# A nanobody against a Larsenimonas transglutaminase-like cysteine peptidase

Target, the peptidase (possibly a single domain of it): MKRSSGWLVGVLLLASPVLHADIRLTYWDNVTHEAVTTTDAALIARARALPIKARLMLINRVVNQAARQMPDKVDEWRGLDALIKAGEGDCEDFALAKYQLLRRSGVEDRHLRLLAAKDQWSPTYHMVLRYQDGTLPSPLILDNLTLMMLPMSRRDDLDPLYSFNATTAERWKNGKAQTIPLSTGIRLDGTLLAERAARLMTY

Starting nanobody: QVQLVESGGGLVQPGGSLRLSCAASRSISNALWVGWYRQAPGKERESVASHFPSIGTKYADSVKGRFTISRDNAKNTVYLQMNSLKPEDTAVYYCTTLLTDAPGSSWGQGTQVTVSS

Co-folded model of the target and the binder:
């Protein structure tokens, strides 16, 4: 079945009304011990066939290896396409790219949050992707600094500040999250949370 | 769950050098990061140098070009080469790491570095 540039507009469906050129990602495959190049479409199809933890591990491993890590200052927040075209990005770019691929693989927005956290080496904050579906004793963290997924409870090097997805946001104080509206006027590195959340819906 | 033991501290004149070592009780090859922190009297603990396997090293601005972190996974050891030492480098230096199979970060007991004429 082929869509002839068909109109598929849906919140929770595979809702891209536009065919786009394949985005090519190169990573090290631990099974075959070689560098592999895949398309985003093939990666999404593979991710869909995996149980959730293996899916998260796959996406974190592939995206973290697909571009170089940059110093803290790069062009504005890049999604998957821009990250791969540039060949480099920062923690925010990697987190957004993983969000985009996981959404396309069927992971729900309500289970994902981009998490901005204070650390000891970032000038403002470090950004990671957080997964929680209500069944985990601790959310899982997808971080551009490691191919491993660690539980948030083991990341005592991160002090959460804000988290958000396409629909909700949280403010963190003393390890506790408080839900806040995306419309609050809060800015991360000069950009409104509402604007950041809107960019999660592009790809 | 890992013990870290620092050594190599001491008294040194300004402009001098020291090399700190941090021996780990087990493999640190699975560390998310390894690093050196320091704490001067009356001040909060601050990061000095960190190594992240995925992206390389980061240094505090105050030590860039003078300090070098390195590691030897075969010996489970992390090093801090400190050159061109200044009195403001006087502190207790701590080795620290976050292993992916540990409940959180691990810290050594520290080694004193004193830079004084």
């Amino acid at each position: 079945m082929k869509r002839s540039s068909g109109w598929l507009v849906g919140v929770l469906l595979l809702a891209s009304p536009v065919l786009h050129a394949d985005i090519r990602l190169t990573y090290w495959d631990n099974v075959t011990h070689e560098a592999v190049t895949t398309t985003d479409a093939a990666l999404i199809a593979r991710a869909r066939a995996l149980p959730i933890k293996a899916r998260l591990m796959l996406i974190n491993r592939v995206v973290n290896q697909a571009a170089r890590q940059m110093p803290d200052k790069v062009d504005e927040w890049r999604g998957l396409d821009a990250l791969i075209k540039a060949g480099e990005g920062d923690c925010e770019d990697f987190a957004l790219a993983k969000y985009q691929l996981l959404r396309r693989s069927g992971v729900e927005d309500r289970h994902l949050r981009l998490l901005a956290a204070k650390d000891q080496w970032s000038p403002t904050y470090h950004m990671v992707l957080r997964y929680q579906d209500g069944t985990l004793p601790s959310p899982l963290i997808l971080d551009n600094l490691t191919l491993m997924m660690l539980p948030m409870s083991r990341r005592d090097d991160l002090d959460p500040l804000y988290s958000f997805n396409a629909t909700t946001a949280e403010r963190w104080k003393n390890g506790k999250a408080q839900t806040i509206p995306l419309s609050t006027g809060i800015r991360l590195d000069g950009t409104l949370l509402a604007e950041r959340a809107a960019r999660l819906m592009t790809y | 769950q890992v013990q870290l033991v620092e050594s190599g501290g001491g008294l040194v004149q300004p402009g001098g050098s020291l090399r700190l070592s941090c021996a780990a009780s087990r493999s640190i090859s699975n560390a998310l990061w390894v690093g050196w922190y320091r704490q001067a009297p009356g001040k909060e603990r601050e990061s000095v140098a960190s190594h992240f396997p995925s992206i390389g090293t980061k240094y505090a601005d105050s030590v860039k070009g003078r300090f070098t972190i390195s590691r030897d996974n075969a010996k489970n050891t992390v090093y801090l080469q400190m050159n061109s030492l200044k009195p403001e480098d006087t502190a207790v230096y701590y080795c620290t790491t976050l292993l992916t199979d540990a409940p959180g970060s691990s810290w050594g007991q520290g080694t004193q570095v004193t830079v004084s004429s």

The target site comprised loop residues Gln69, Gln120, Trp121, Asn144 to Met148, Leu150 and Arg155 to Asp157, with Asn64, Ser153 and Arg154 in helices. The nanobody approached it with all three CDR loops and some framework. Numbering runs sequentially along each chain, without an antibody scheme.

All structures and binding effects here were computed, and none has been tested experimentally. Each candidate made one change to the incumbent, the best design so far, and was compared with it.

## Contacts across the three CDR loops

Grafting Ala102Ile onto the starting design greatly loosened its predicted grip. Ala102, in CDR3, had formed a backbone hydrogen bond to the target's Arg154, and the candidate had no reliable bound structure. A bulky, branched side chain may have disturbed the loop shape behind that bond.

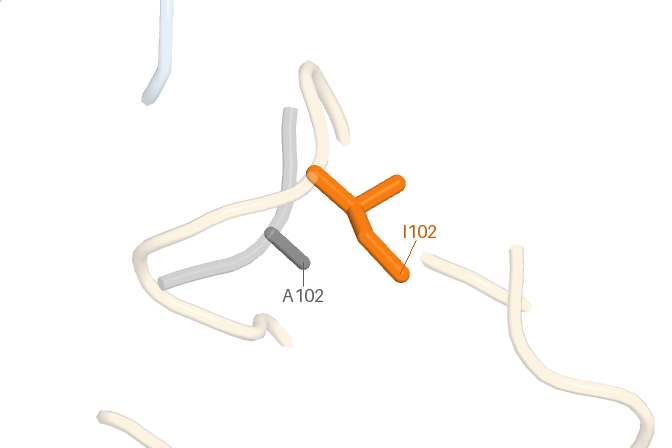
Ala102Ile, with no target residue near enough to draw; close-ups show the old side chain in gray, the new in orange and target residues in blue. Here and below, any dashes link polar atoms that lie close in one sampled model; a bond that most other predictions lack is treated as absent in the text.

Next came Trp33Met in CDR1, which worsened modelled binding severely. The tryptophan had packed against the target's Trp121 and Asp157 and hydrogen-bonded to Asp157. With methionine, no convincing complex emerged. Methionine is hydrophobic but offers neither a broad ring nor a hydrogen-bond donor, and either loss could have mattered.

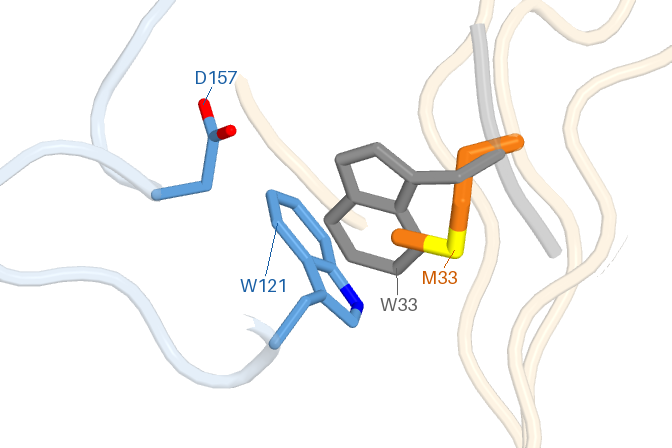
Trp33Met beside the target's Trp121 and Asp157.

The predicted effect of Ile55Gly was to weaken binding sharply. Ile55, in CDR2, had rested against the target's Gln69 and Leu145, whereas the glycine candidate could not be placed with confidence. Removing the side chain presumably took away that packing and made the loop more flexible.

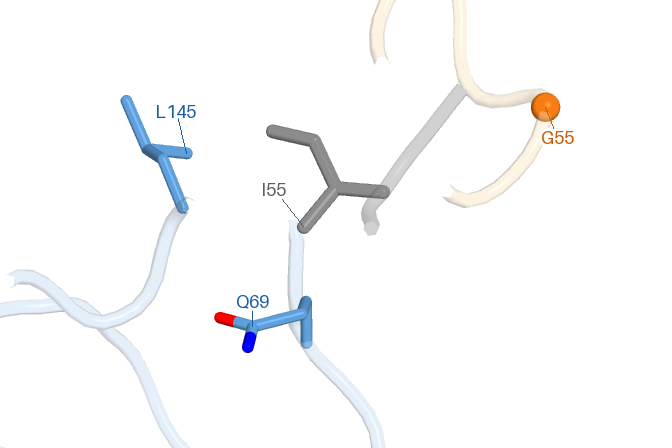
Ile55Gly laid onto the incumbent's pose, with the target's Gln69 and Leu145.

With Leu98Phe, computed binding dropped steeply. Leu98, in CDR3, had only grazed the target's Arg154, Arg155 and Asp157, yet phenylalanine left the binding mode uncertain. Such light contacts did not explain so large a loss, though the ring may have fitted poorly in the leucine's space.

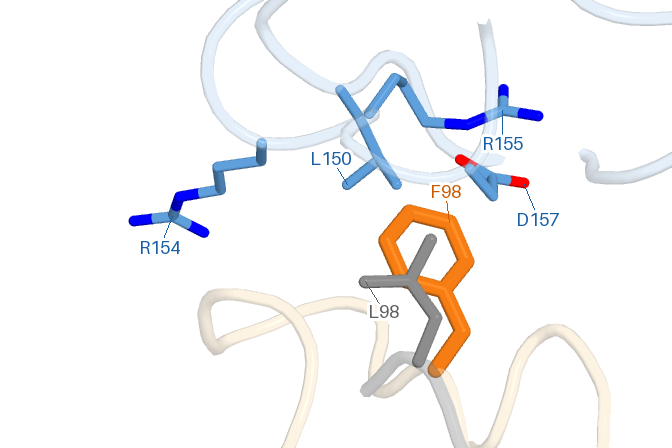
Leu98Phe superimposed on the incumbent's pose, near the target's Leu150, Arg154, Arg155 and Asp157.

## CDR3 along the target's Ser153 to Asp156

The interface with Gly104Asp was predicted to be far worse than the incumbent's. Gly104 had lain at the edge of contact with the target's Arg154 and Asp156, and the candidate yielded no dependable complex. The loop may have needed glycine's small size or backbone freedom, and a carboxylate near Asp156 could have added repulsion.

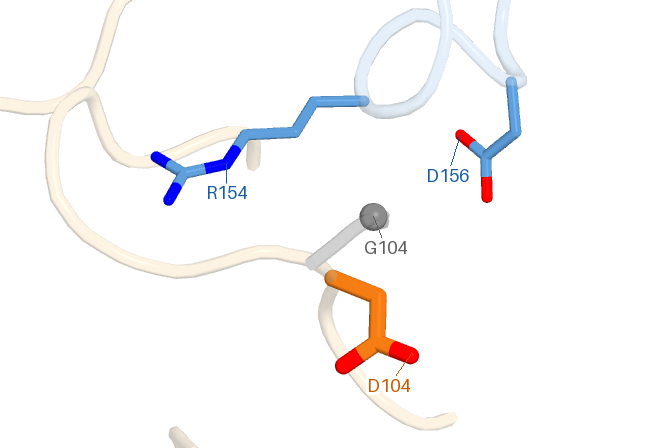
Gly104Asp overlaid on the incumbent's pose, with the target's Arg154 and Asp156.

Pro103Glu had little effect on predicted binding and was not kept. Both residues merely brushed the target's Ser153 and Arg154, so the new negative charge formed no evident salt bridge. Elsewhere, the binder's Leu32 lost its packing on Arg155 and its Thr100 lost that on Leu150, at no clear overall cost.

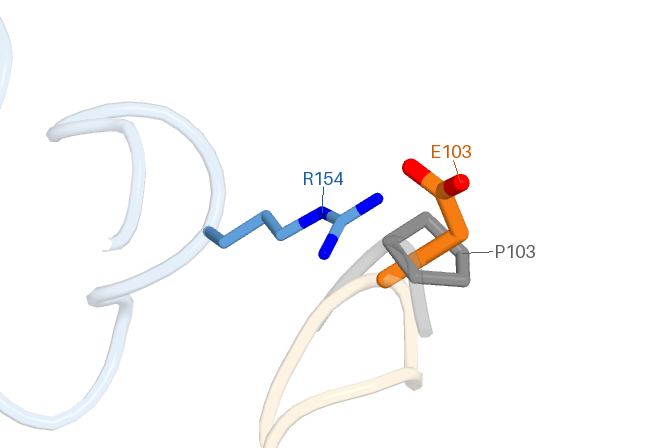
Pro103Glu next to the target's Arg154.

Putting Gly104Ser into the incumbent greatly weakened its modelled hold. Glycine's faint contacts with the target's Arg154 and Asp156 again gave way to an uncertain complex. Because serine is small and neutral, charge alone could not account for both results here. A need for glycine's flexibility or lack of bulk fitted both.

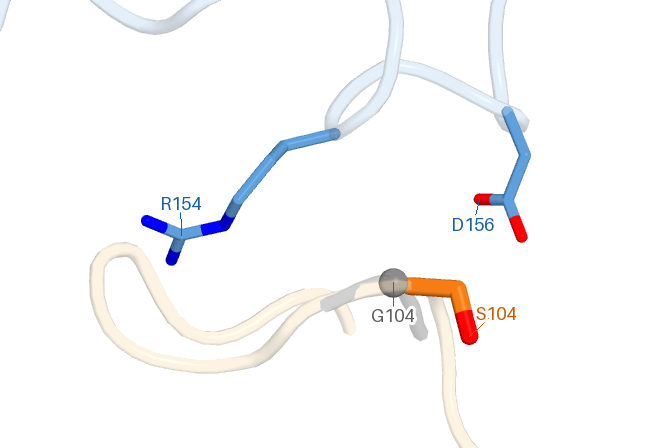
Gly104Ser with the target's Arg154 and Asp156.

Ser105Thr, one position along, improved predicted binding, and this candidate became the incumbent. Like serine, threonine hydrogen-bonded to the target's Asp156 through both backbone and side chain, a hydroxyl being a natural partner for a carboxylate. The unchanged contacts did not explain the gain, although the added methyl group may have steadied this arrangement.

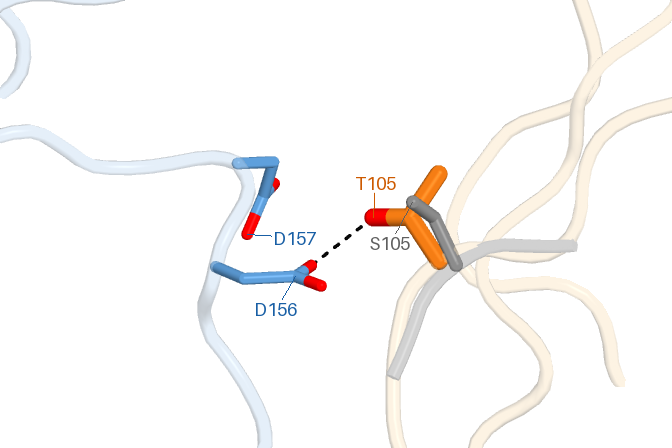
Ser105Thr alongside the target's Asp156 and Asp157.

## Around the target's Trp121, Leu145 and Asp157

Pro53Glu, made in CDR2 of the new Thr105 incumbent, left computed binding about as it was and was not adopted. Neither proline nor glutamate made steady contact with the target, which probably explained why such different chemistry was tolerated.

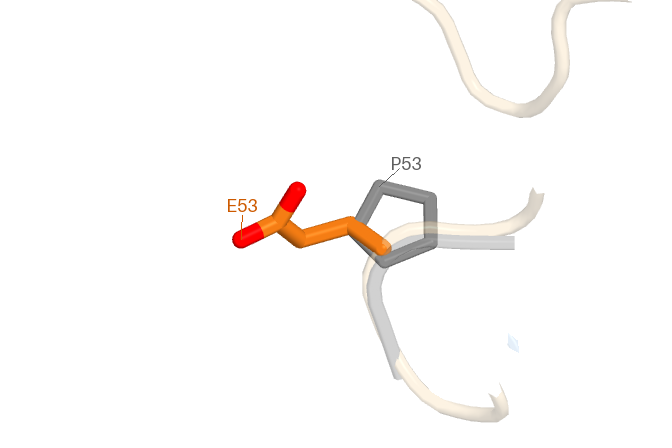
Pro53Glu, with no target residue within drawing range.

Given Phe52Leu, predicted binding stayed roughly level, and the incumbent was retained. Leucine packed against the target's Trp121 and Leu145 just as phenylalanine had, suggesting that this CDR2 position did not need an aromatic ring. In the binder's framework, Tyr37 gained a hydrogen bond to the target's Gln120, while Ser47 stopped packing against it.

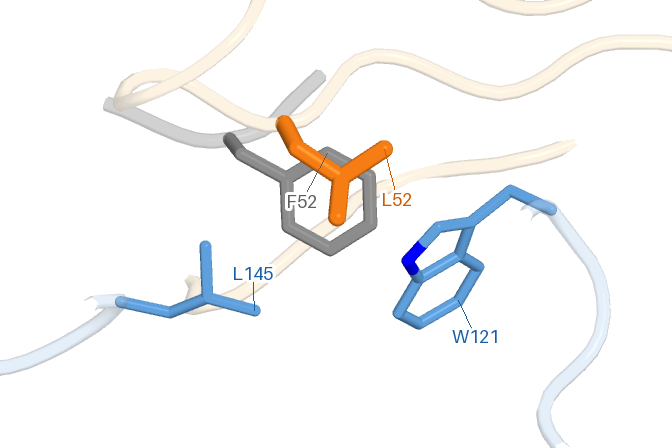
Phe52Leu with the target's Trp121 and Leu145.

The modelled interface with Trp33Ser was much poorer than the incumbent's. No trustworthy complex replaced the one in which tryptophan had packed on the target's Trp121 and Asp157 and bonded to the latter. Serine can donate a hydrogen bond but is far shorter. Together with the methionine result, this suggested that the indole's combination of reach, flat surface and donor mattered.

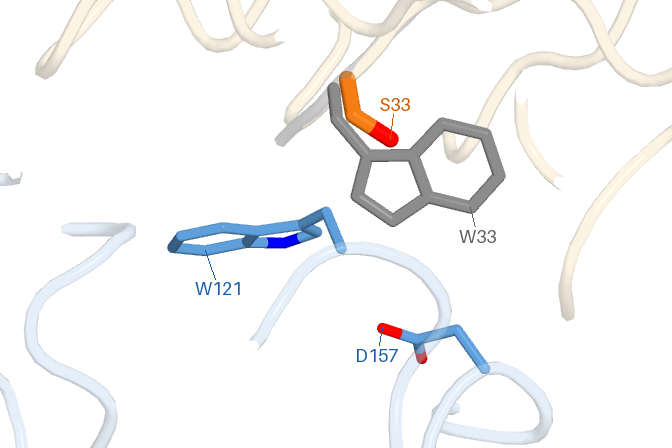
Trp33Ser near the target's Trp121 and Asp157.

Leu98Arg weakened predicted binding drastically. Leucine had lightly touched the target's Arg154, Arg155 and Asp157, and the arginine candidate found no well-defined placement. Although nearby aspartates offered possible partners, the target's arginines were close too. As with phenylalanine, a larger side chain may simply not have fitted.

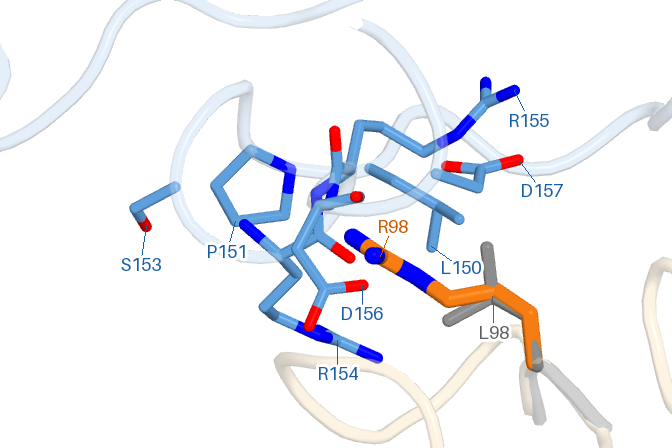
Leu98Arg laid onto the incumbent's pose, with the target's Leu150, Pro151 and Ser153 to Asp157.

Introducing Ile55Arg loosened the incumbent's predicted grip, though less severely than glycine had at this position. Isoleucine had packed on the target's Gln69 and Leu145; arginine kept Leu145 but exchanged Gln69 for Trp121. Its long chain may have preserved some packing, while both replacements pointed to a preference for a compact hydrophobic side chain.

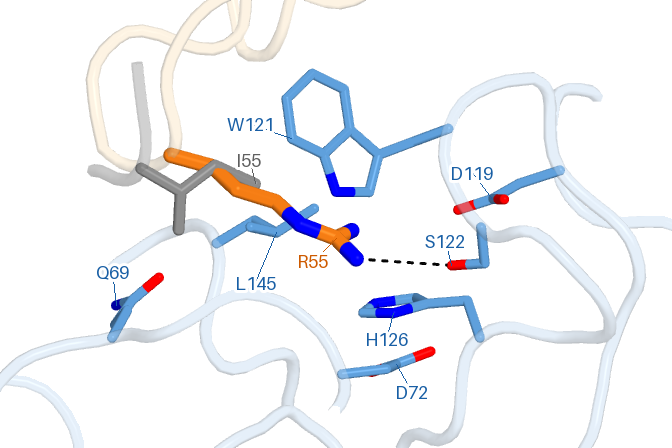
Ile55Arg among the target's Gln69, Asp72, Asp119, Trp121, Ser122, His126 and Leu145.

Another CDR3 change, Leu98Val, made modelled binding far worse. In place of leucine's marginal contacts with the target's Arg154, Arg155 and Asp157, there was again no credible complex. Valine is smaller and still hydrophobic, so excess bulk could not be the whole story. Leucine's particular shape may have supported the loop.

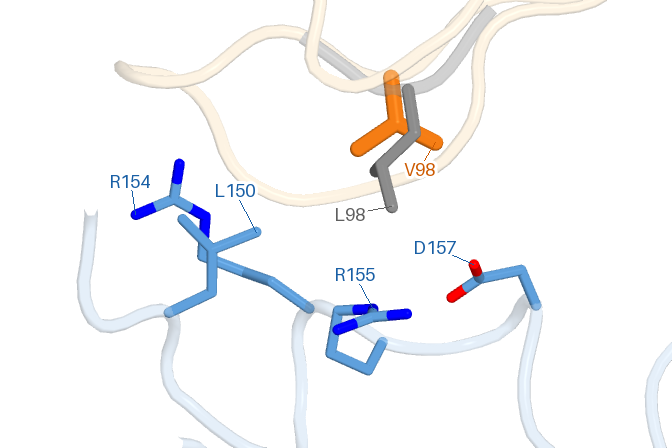
Leu98Val superimposed on the incumbent's pose, beside the target's Leu150, Arg154, Arg155 and Asp157.

## The target's Leu145 to Leu150 stretch and neighboring Arg154

The expected effect of Ser54Leu, in CDR2, was to strengthen binding, and it was carried forward with Thr105. Serine had packed on the target's Leu145 and hydrogen-bonded to its backbone. Leucine gave up the bond but packed across Leu145, Thr146 and Leu147, and covering more of this largely nonpolar stretch plausibly outweighed the loss.

Other contacts shifted as well and may have contributed. The binder's Ser47 and Ser50 gained hydrogen bonds to the target's Trp121, Ser50 also packed against it, and Ser47 lost its packing on Gln120.

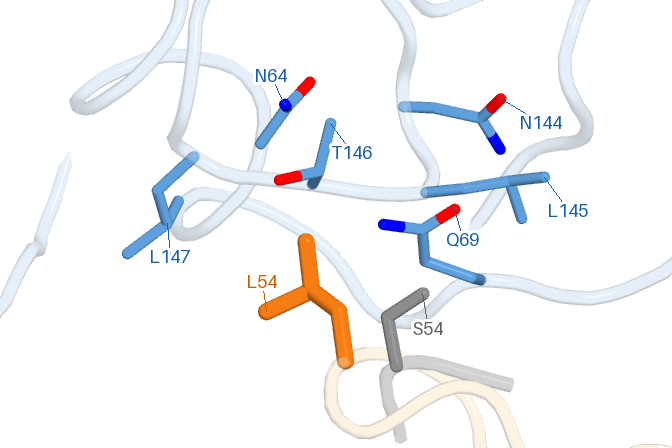
Ser54Leu with the target's Asn64, Gln69, Asn144, Leu145, Thr146 and Leu147.

With Leu98Asn, predicted binding fell far below that of the incumbent, now carrying Leu54 and Thr105. Leucine had skimmed the target's Arg154, Arg155 and Asp157, whereas asparagine skimmed Asp156 and Asp157, and the binder's Tyr37 gained packing on Trp121. These small shifts did not explain the drop. Asparagine is near leucine in size but polar, so the position may have needed both leucine's shape and its hydrophobicity.

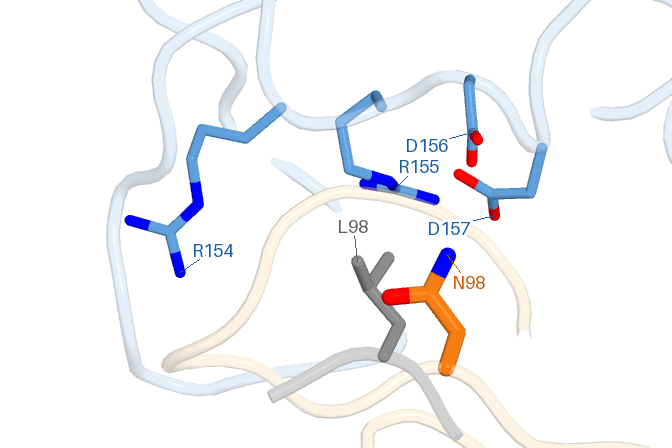
Leu98Asn near the target's Arg154, Arg155, Asp156 and Asp157.

The interface with Thr100Asp, in CDR3, was predicted to be about equal to the incumbent's, so the change was not kept. Aspartate retained threonine's backbone hydrogen bond to the target's Arg154 and its packing on Met148, but lost Leu150. The binder's Leu32 picked up contact with Leu150, which may have compensated.

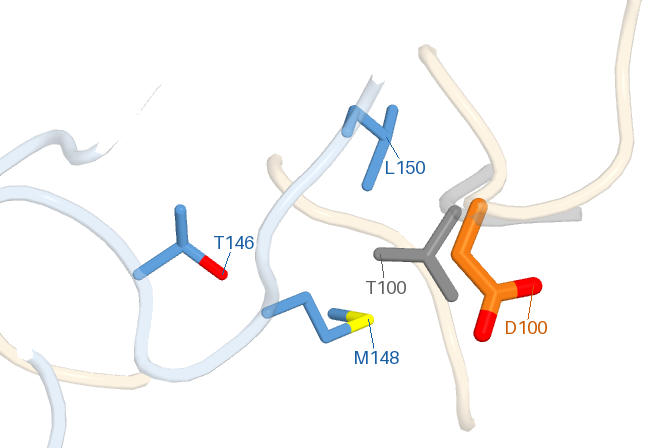
Thr100Asp beside the target's Thr146, Met148 and Leu150.

## The overall interface

The best design carried Ser54Leu and Ser105Thr. It was predicted to bind far better than the starting nanobody, with a confidently modelled interface.

Final nanobody: QVQLVESGGGLVQPGGSLRLSCAASRSISNALWVGWYRQAPGKERESVASHFPLIGTKYADSVKGRFTISRDNAKNTVYLQMNSLKPEDTAVYYCTTLLTDAPGTSWGQGTQVTVSS

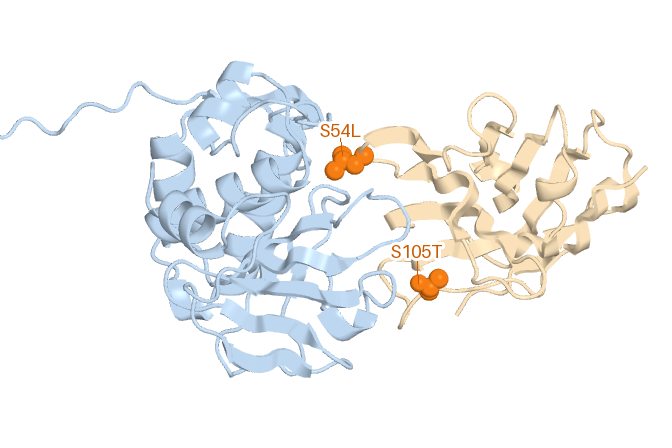
The final complex, with the target in pale blue, the binder in pale orange and the side chains changed from the start as orange spheres.

On the target's Leu145 side, the predictions favored hydrophobic CDR2 side chains: leucine at binder position 54 across Leu145 to Leu147, isoleucine at 55 against Gln69 and Leu145, and phenylalanine or leucine at 52. They favored tryptophan at 33, bridging the target's Trp121 and Asp157. The binder's Ser47, Ser50 and Lys58 also met Trp121, Tyr37 met Gln120, and Leu32 met Thr146 and Arg155, but these positions were not varied.

In CDR3, the predictions favored hydrogen bonds from the backbone of position 100 to the target's Arg154, and from threonine at 105 to Asp156. Glutamate at binder position 53 or 103 and aspartate at 100 were tolerated without benefit. The changes to avoid, by these predictions, were shrinking Trp33, putting glycine or arginine at 55, adding branched bulk at Ala102, and replacing Leu98 or Gly104. Those last two residues hardly contacted the target, yet every substitution tried at either was heavily disfavored.